How does a nanobody hold on to a surface made of a strand edge and the side of a helix? A strand offers backbone groups that need well-aligned hydrogen-bond partners, while the greasy side chains beside it need cover of the right shape. That is the problem posed by our target, a KTSC domain-containing protein from Gammaproteobacteria. The structures and binding outcomes here all come from computation, and none has been measured.

The target: MTDCFELSDAKLMQENGVISKVEIITEESNGYVITFLGKNGQQFYLKTQRGSIRYFKTLDSAFNTIQSLGYDVSKLVVVNKGE

The starting nanobody: EVQLLESGGGLVQAGDSLRLSCAASGRGANAVVMGWFRQAPGKEREFVAAILSFGGLTYYADSVKGRFTISRDNAKNTVYLQMNSLKPEDTAIYYCAASRIVILDSVRSREQYDYWGQGTQVTVSS

This is the structural model for those sequences.
């Protein structure tokens, strides 16, 4: 079972301080995804309301989403592996 | 592979301006951060300025803040460093640097950058 969370879940986790790392990662031709690493070591992805992984077309849109959730972007990791 | 080529260096007098350019080729469009470091004789390479490809974010060393401006032309994959009010202590070899990975609070660290240019000399006479 893949751990995936909606925006409201991600916001709640930020408010409760349980996330140690947030990353924006290229998924090649599919765009960008946002991943979270919990303080317990568990990794999960931001998902759509329909339950699939949310893909962002641009780095700006992914970055803006992370900021809107209240995460401290100074520790953000961005990995652009795409062609 | 990312290849970086600096240009625009030269000999100027204190108070003058110079504009450095760094053209990225190969897979340079994938860089999420580009920046400038400089190395004066007998000193370690130090951070000058950096710009991210997103978020409108720029970073400056305290010693150049207010005098230098970094900018990026994404269509040309080129980063510029506008250097105003130059001082003799700005004399150095200026290196362009880039990475396809960035940790935002480590932008000032040399270790953040995977790709480096050959450098361009800036000499500011008193």
């Amino acid at each position: 079972m893949t751990d995936c969370f909606e925006l409201s879940d991600a916001k709640l986790m930020q408010e409760n301080g349980v996330i140690s790392k947030v990353e924006i990662i290229t998924e090649e031709s599919n765009g960008y995804v946002i991943t979270f690493l919990g303080k317990n070591g568990q990794q999960f992805y931001l998902k759509t309301q329909r339950g699939s992984i949310r893909y962002f077309k641009t780095l700006d849109s992914a970055f803006n989403t992370i900021q809107s959730l209240g995460y401290d972007v100074s520790k953000l990791v961005v990995v652009n592996k795409g062609e | 592979e990312v290849q970086l080529l600096e240009s625009g260096g030269g000999l100027v007098q204190a108070g003058d301006s110079l504009r450095l350019s760094c053209a990225a080729s190969g897979r340079g469009a994938n860089a999420v951060v580009m920046g400038w470091f400089r190395q004066a004789p007998g000193k370690e390479r130090e951070f000058v300025a950096a710009i991210l490809s997103f978020g409108g974010l720029t970073y400056y060393a305290d010693s150049v803040k207010g005098r230098f401006t970094i900018s990026r032309d994404n269509a040309k994959n080129t980063v510029y460093l506008q250097m105003n009010s130059l001082k003799p202590e700005d004399t150095a070899i200026y290196y362009c640097a880039a990475s396809r990975i960035v940790i935002l609070d480590s932008v000032r660290s040399r270790e953040q950058y995977d790709y480096w240019g050959q450098g361009t000399q800036v000499t500011v006479s008193s």

Numbering runs sequentially along each chain, not by an antibody scheme, and substitutions are always in the binder. At the start, the binder's CDR3 pairs with the backbone of target S74, L76, V78 and N80. CDR2 meets the target helix bearing L59, D60 and F63, and CDR1 touches target N80. Each candidate is built on the running best, initially this starting design.

## Candidate 1

The binder with F54Y + G55F + I103L is predicted to be a far weaker hit than the running best. Before, F54 rests against target L59, F63 and V78, the backbone of G55 hydrogen-bonds to target D60, and I103 touches target V77. Afterwards, no reliable pose emerges. A new hydroxyl and an extra ring may crowd the helix, but we cannot separate the three changes.

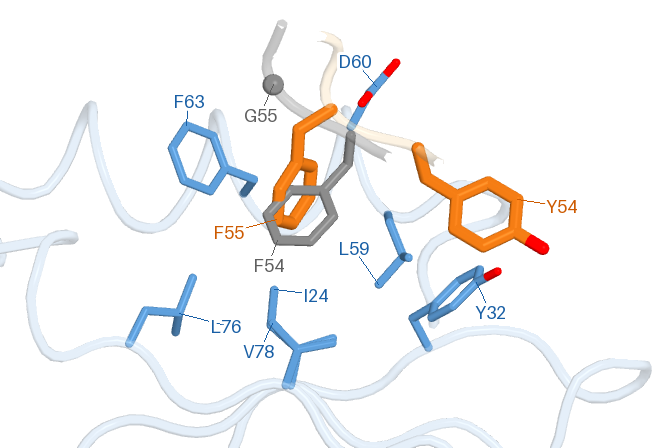
F54Y and G55F near target L59, D60, F63 and V78, with old side chains gray, new ones orange and target residues blue. These views use one predicted model apiece and draw its polar contacts as dashes; a bond that most other predictions lack is treated as absent in the text.

## Candidate 2

Put simply, I101R + D105G makes this binder stick more tightly in the model, and it becomes the running best. I101 touches target V79, whereas arginine's long hydrocarbon stem covers both V77 and V79. G105 gives up packing on target S74 but keeps the backbone hydrogen bond, which needs no side chain. Binder L104 gains target F63, while V32 and I103 lose their packing on target N80 and V77, respectively. Either substitution could be responsible.

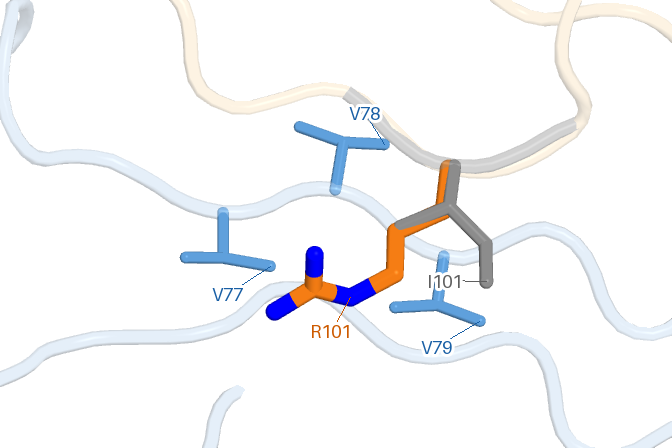
I101R beside target V77, V78 and V79.

## Candidate 3

If the binder undergoes I103V + L104F, its complex is expected to form far less readily. V103 packs on target V77, which I103 only grazes. F104 keeps leucine's contacts with target F63, S74 and L76 but loses V73. A rigid ring may fit here less well than leucine, though these modest shifts hardly explain so large a drop.

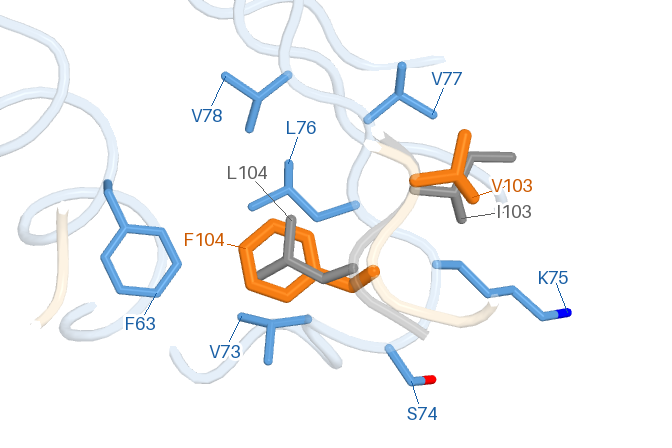
L104F and I103V among target F63 and V73 through V78.

## Candidate 4

With F54L + R100T, we get a much weaker predicted hit than the running best. F54 had been covering target L59, F63 and V78, and R100 bonding to the backbone of target N80 and K81. The variant has no trustworthy pose. Leucine may cover too little of the hydrophobic patch, but threonine could be at fault too.

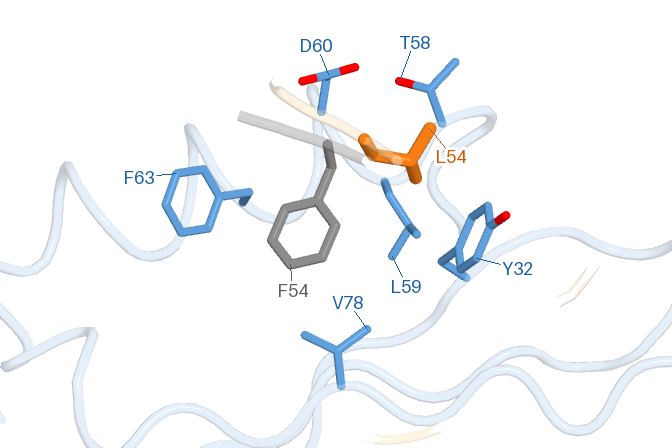
F54L near target L59, F63 and V78, with the variant laid onto the earlier design's pose.

## Candidate 5

V32I + G55A + I103T makes the binder stick more tightly in the prediction, and all three are carried forward. I32 adds target N80 to valine's contact with V78. A55 keeps the backbone bond to target D60 and sets a methyl against F63. T103 packs on target K75 and V77, which isoleucine merely brushed, and binder R101 gains a salt bridge to target E23. Several small improvements in fit plausibly add up.

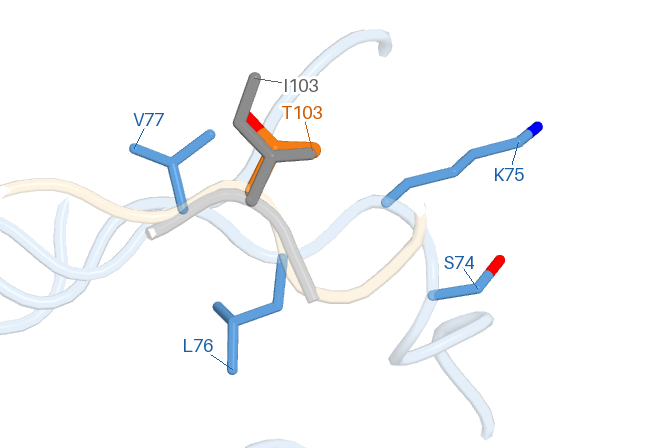
I103T beside target S74, K75, L76 and V77.

## Candidate 6

With N30W + L104Y, the complex is computed to form far less readily. In the running best, N30 hydrogen-bonds to target E28 and N80, and L104 nestles against target V73, S74 and L76. With two large rings in their place, the model finds no convincing pose. Crowding at either position is a reasonable guess.

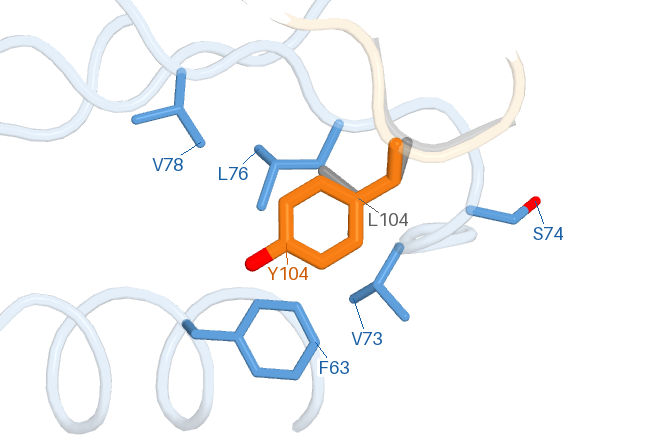
L104Y near target F63, V73, S74, L76 and V78.

## Candidate 7

The binder with R27Q + R101Y + G105D is a weaker predicted hit than the running best. Q27 loses arginine's salt bridge to target E83. Y101 escapes the like charge of target K21 and keeps V79, but gives up the E23 salt bridge and V77. Binder L104 also loses target V73. D105 gains packing and a salt bridge to target K75, apparently too little to compensate.

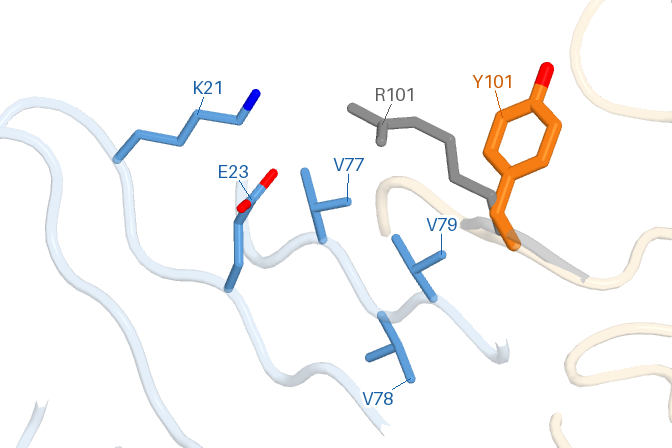
R101Y among target K21, E23, V77 and V79.

## Candidate 8

Put simply, F54Y + L104T is predicted to make this binder stick far less tightly. Y54 leaves target L59, F63 and V78 and hydrogen-bonds to target S29. T104 still pairs with target L76 and bonds to the backbone of V73, but no longer packs on V73 or S74. Binder A55 loses the helix, and T103 loses target V77. New hydrogen bonds seem a poor exchange for hydrophobic cover.

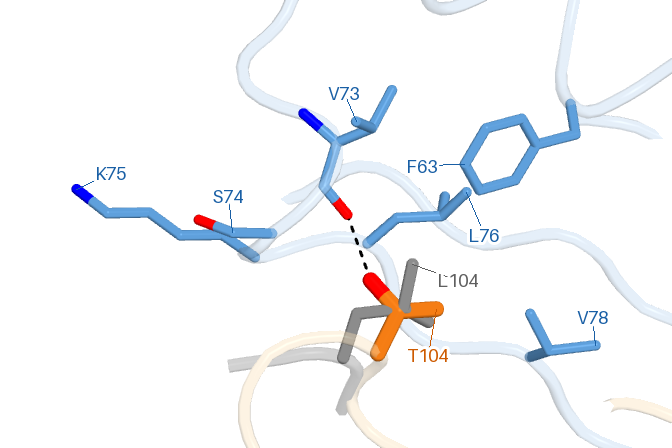
L104T near target F63, V73, S74 and L76.

## Candidate 9

If the binder undergoes V33A + R100N, its complex is predicted to form more readily, giving a new running best. Position 33 has no lasting target contact either way. N100 surrenders arginine's salt bridge to target E28 and its bond to G82, but retains the hydrogen bonds to target N80 and now packs against it. A compact amide may suit this spot, although A33 could be helping indirectly.

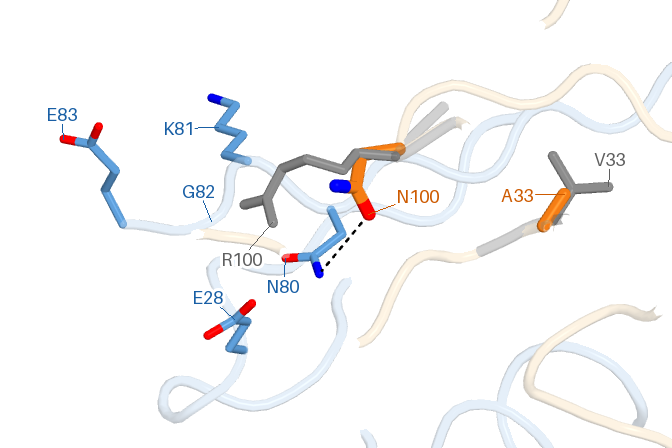
R100N and V33A, with target E28 and N80 through E83.

## Candidate 10

The binder with I32V + F54I comes out as a far weaker hit in the model. V32 keeps target N80 but loses V78, and I54 holds only target L59, letting go of F63 and V78. Binder A55 and N100 lose packing too. Since valine at 32 served in earlier running bests, suspicion falls mainly on the missing phenyl ring.

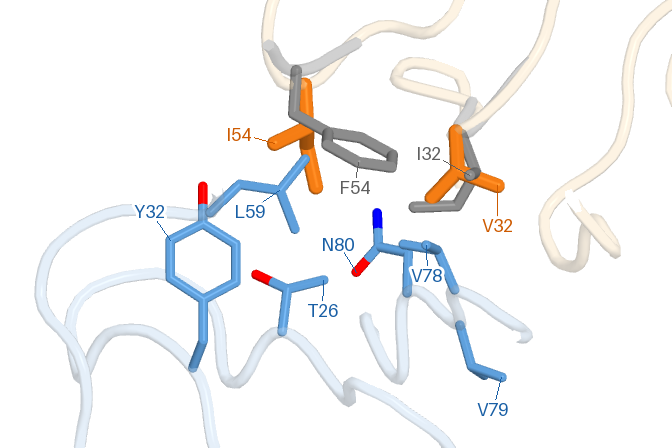
F54I and I32V near target L59, V78 and N80, with the old binder laid onto the new pose.

## Candidate 11

S53N + V102L + T103E makes the binder stick less tightly, according to the prediction. Position 53 still only skims target L59, and L102 keeps valine's backbone bond to target V78. E103 retains target K75 and adds V77. The contacts do not explain the decline.

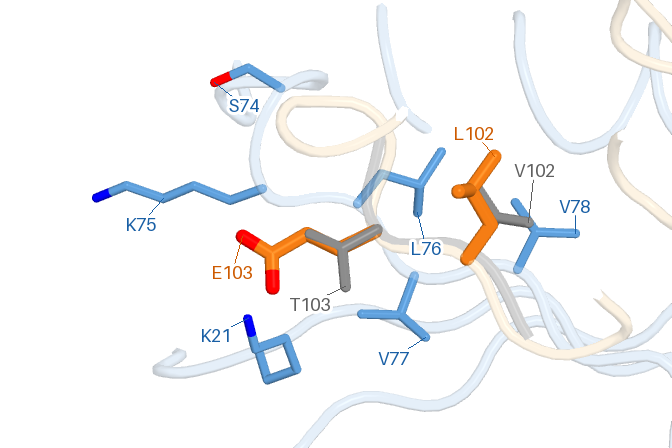
T103E and V102L near target K21, K75, V77 and V78.

## Candidate 12

After I32A + L57H + N100D, the complex is expected to form much less readily. A32 scarcely reaches target V78 and N80, where isoleucine packed. D100 keeps only its backbone pairing with target N80. H57 trades a glancing contact with target F63 for a hydrogen bond to D60, while binder F54 and A55 both lose F63, and A55 loses D60. The grip appears to loosen on strand and helix together.

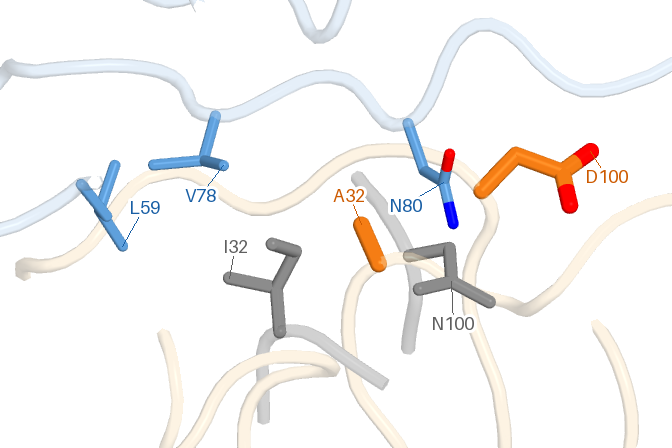
N100D and I32A near target L59, V78 and N80.

## Candidate 13

The binder with A55Y + V102W is a far weaker predicted hit than the running best. A55 had been sitting against target D60 and F63, and V102 pairing with target V78; now no dependable pose remains. Both backbones lie close to the target, so there is probably little room for large rings.

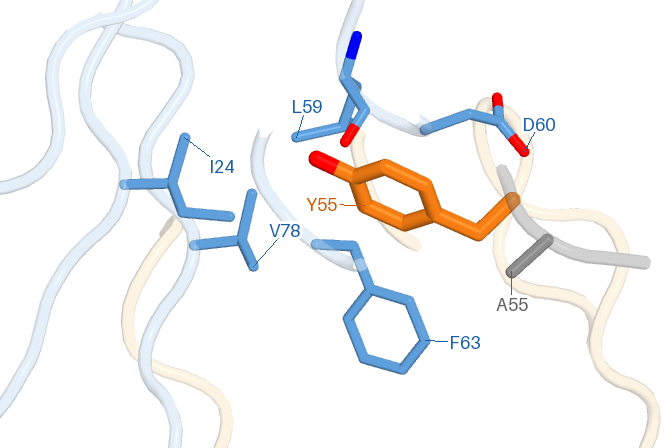
A55Y near target L59, D60 and F63, with the variant laid onto the earlier design's pose.

## Candidate 14

Put simply, A33V + L57S + R110P makes this binder stick far less tightly in the model. Positions 33 and 110 make no steady target contact before or after, and S57 loses only a faint touch on target F63. The contacts cannot account for this, though proline might distort CDR3.

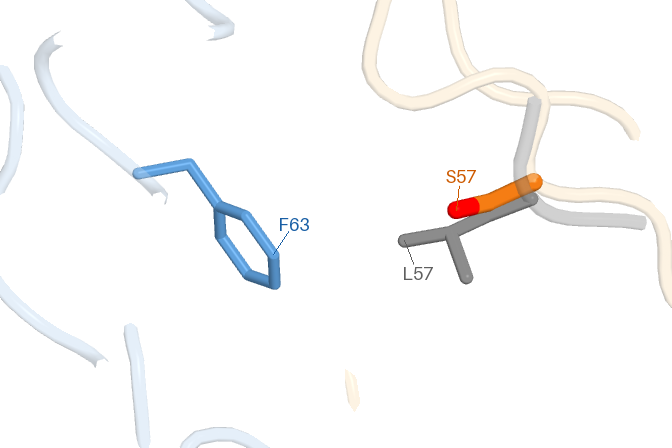
L57S near target F63.

## Candidate 15

If the binder undergoes R27D + S53Y, its complex is computed to form less readily. Both positions lose marginal contacts, 27 with target G82 and E83, and 53 with target L59. Binder N100 swaps packing on target N80 for another hydrogen bond, V102 gains packing on target V78, and T103 loses target K75. This reshuffling gives no clear cause.

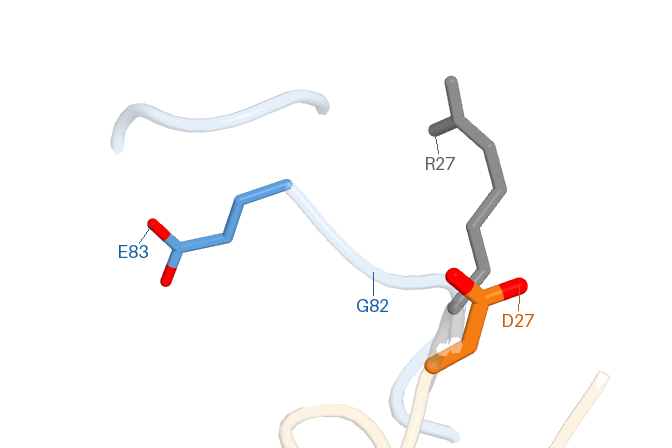
R27D near target G82 and E83.

## Candidate 16

The binder with R27F + A29P is predicted to be a weaker hit than the running best. F27 loses arginine's light contact with target G82 and E83, while P29 just grazes target N80, where alanine had no steady contact. Losing a positive charge near the acidic tail, or stiffening CDR1, might matter, but the contacts say little.

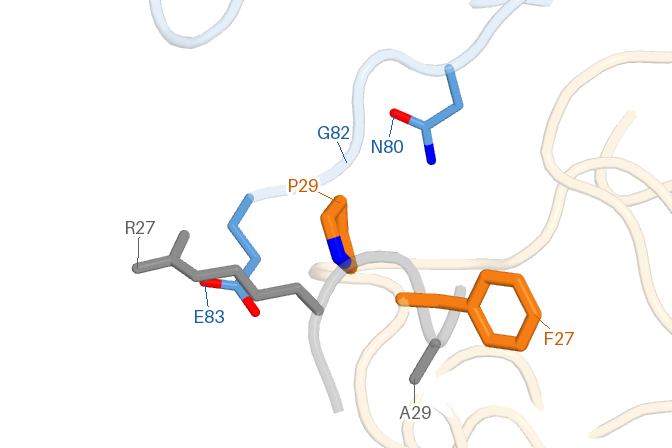
R27F and A29P near target N80, G82 and E83.

## What this target wants

The overall best is candidate 9, which carries V32I + V33A + G55A + R100N + I101R + I103T + D105G. Its modelled interface is confident, and its predicted binding is far better than at the start.

Its sequence: EVQLLESGGGLVQAGDSLRLSCAASGRGANAIAMGWFRQAPGKEREFVAAILSFAGLTYYADSVKGRFTISRDNAKNTVYLQMNSLKPEDTAIYYCAASNRVTLGSVRSREQYDYWGQGTQVTVSS

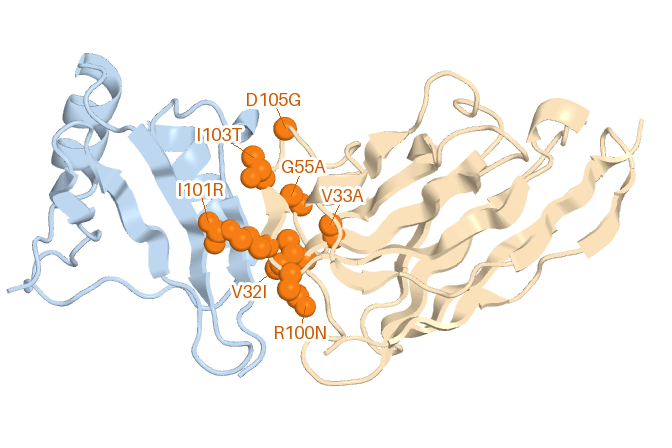
The final complex, with the target pale blue, the binder pale orange and side chains that differ from the start as orange spheres.

Because substitutions always came in groups, each preference is an inference. The predictions favor a CDR3 whose backbone at 100, 102, 104 and 105 pairs with target N80, V78, L76 and S74. Along it, they favor a neutral amide at 100, an arginine at 101 that covers target V77 and V79 and reaches E23, compact valine and threonine at 102 and 103, and glycine at 105.

They also favor well-fitted hydrophobic cover: binder F54 over target L59, F63 and V78, binder L104 against target F63 and L76, and binder I32 against target V78 and N80. A small alanine suits 55, where the backbone meets target D60.

What should we avoid? Every candidate that replaces binder F54 or L104, or puts a ring at 55, is predicted to bind far worse, and every one that replaces R27 also loses ground. Above all, the predictions argue against buying a new polar contact at the cost of the packing around target F63 and V78.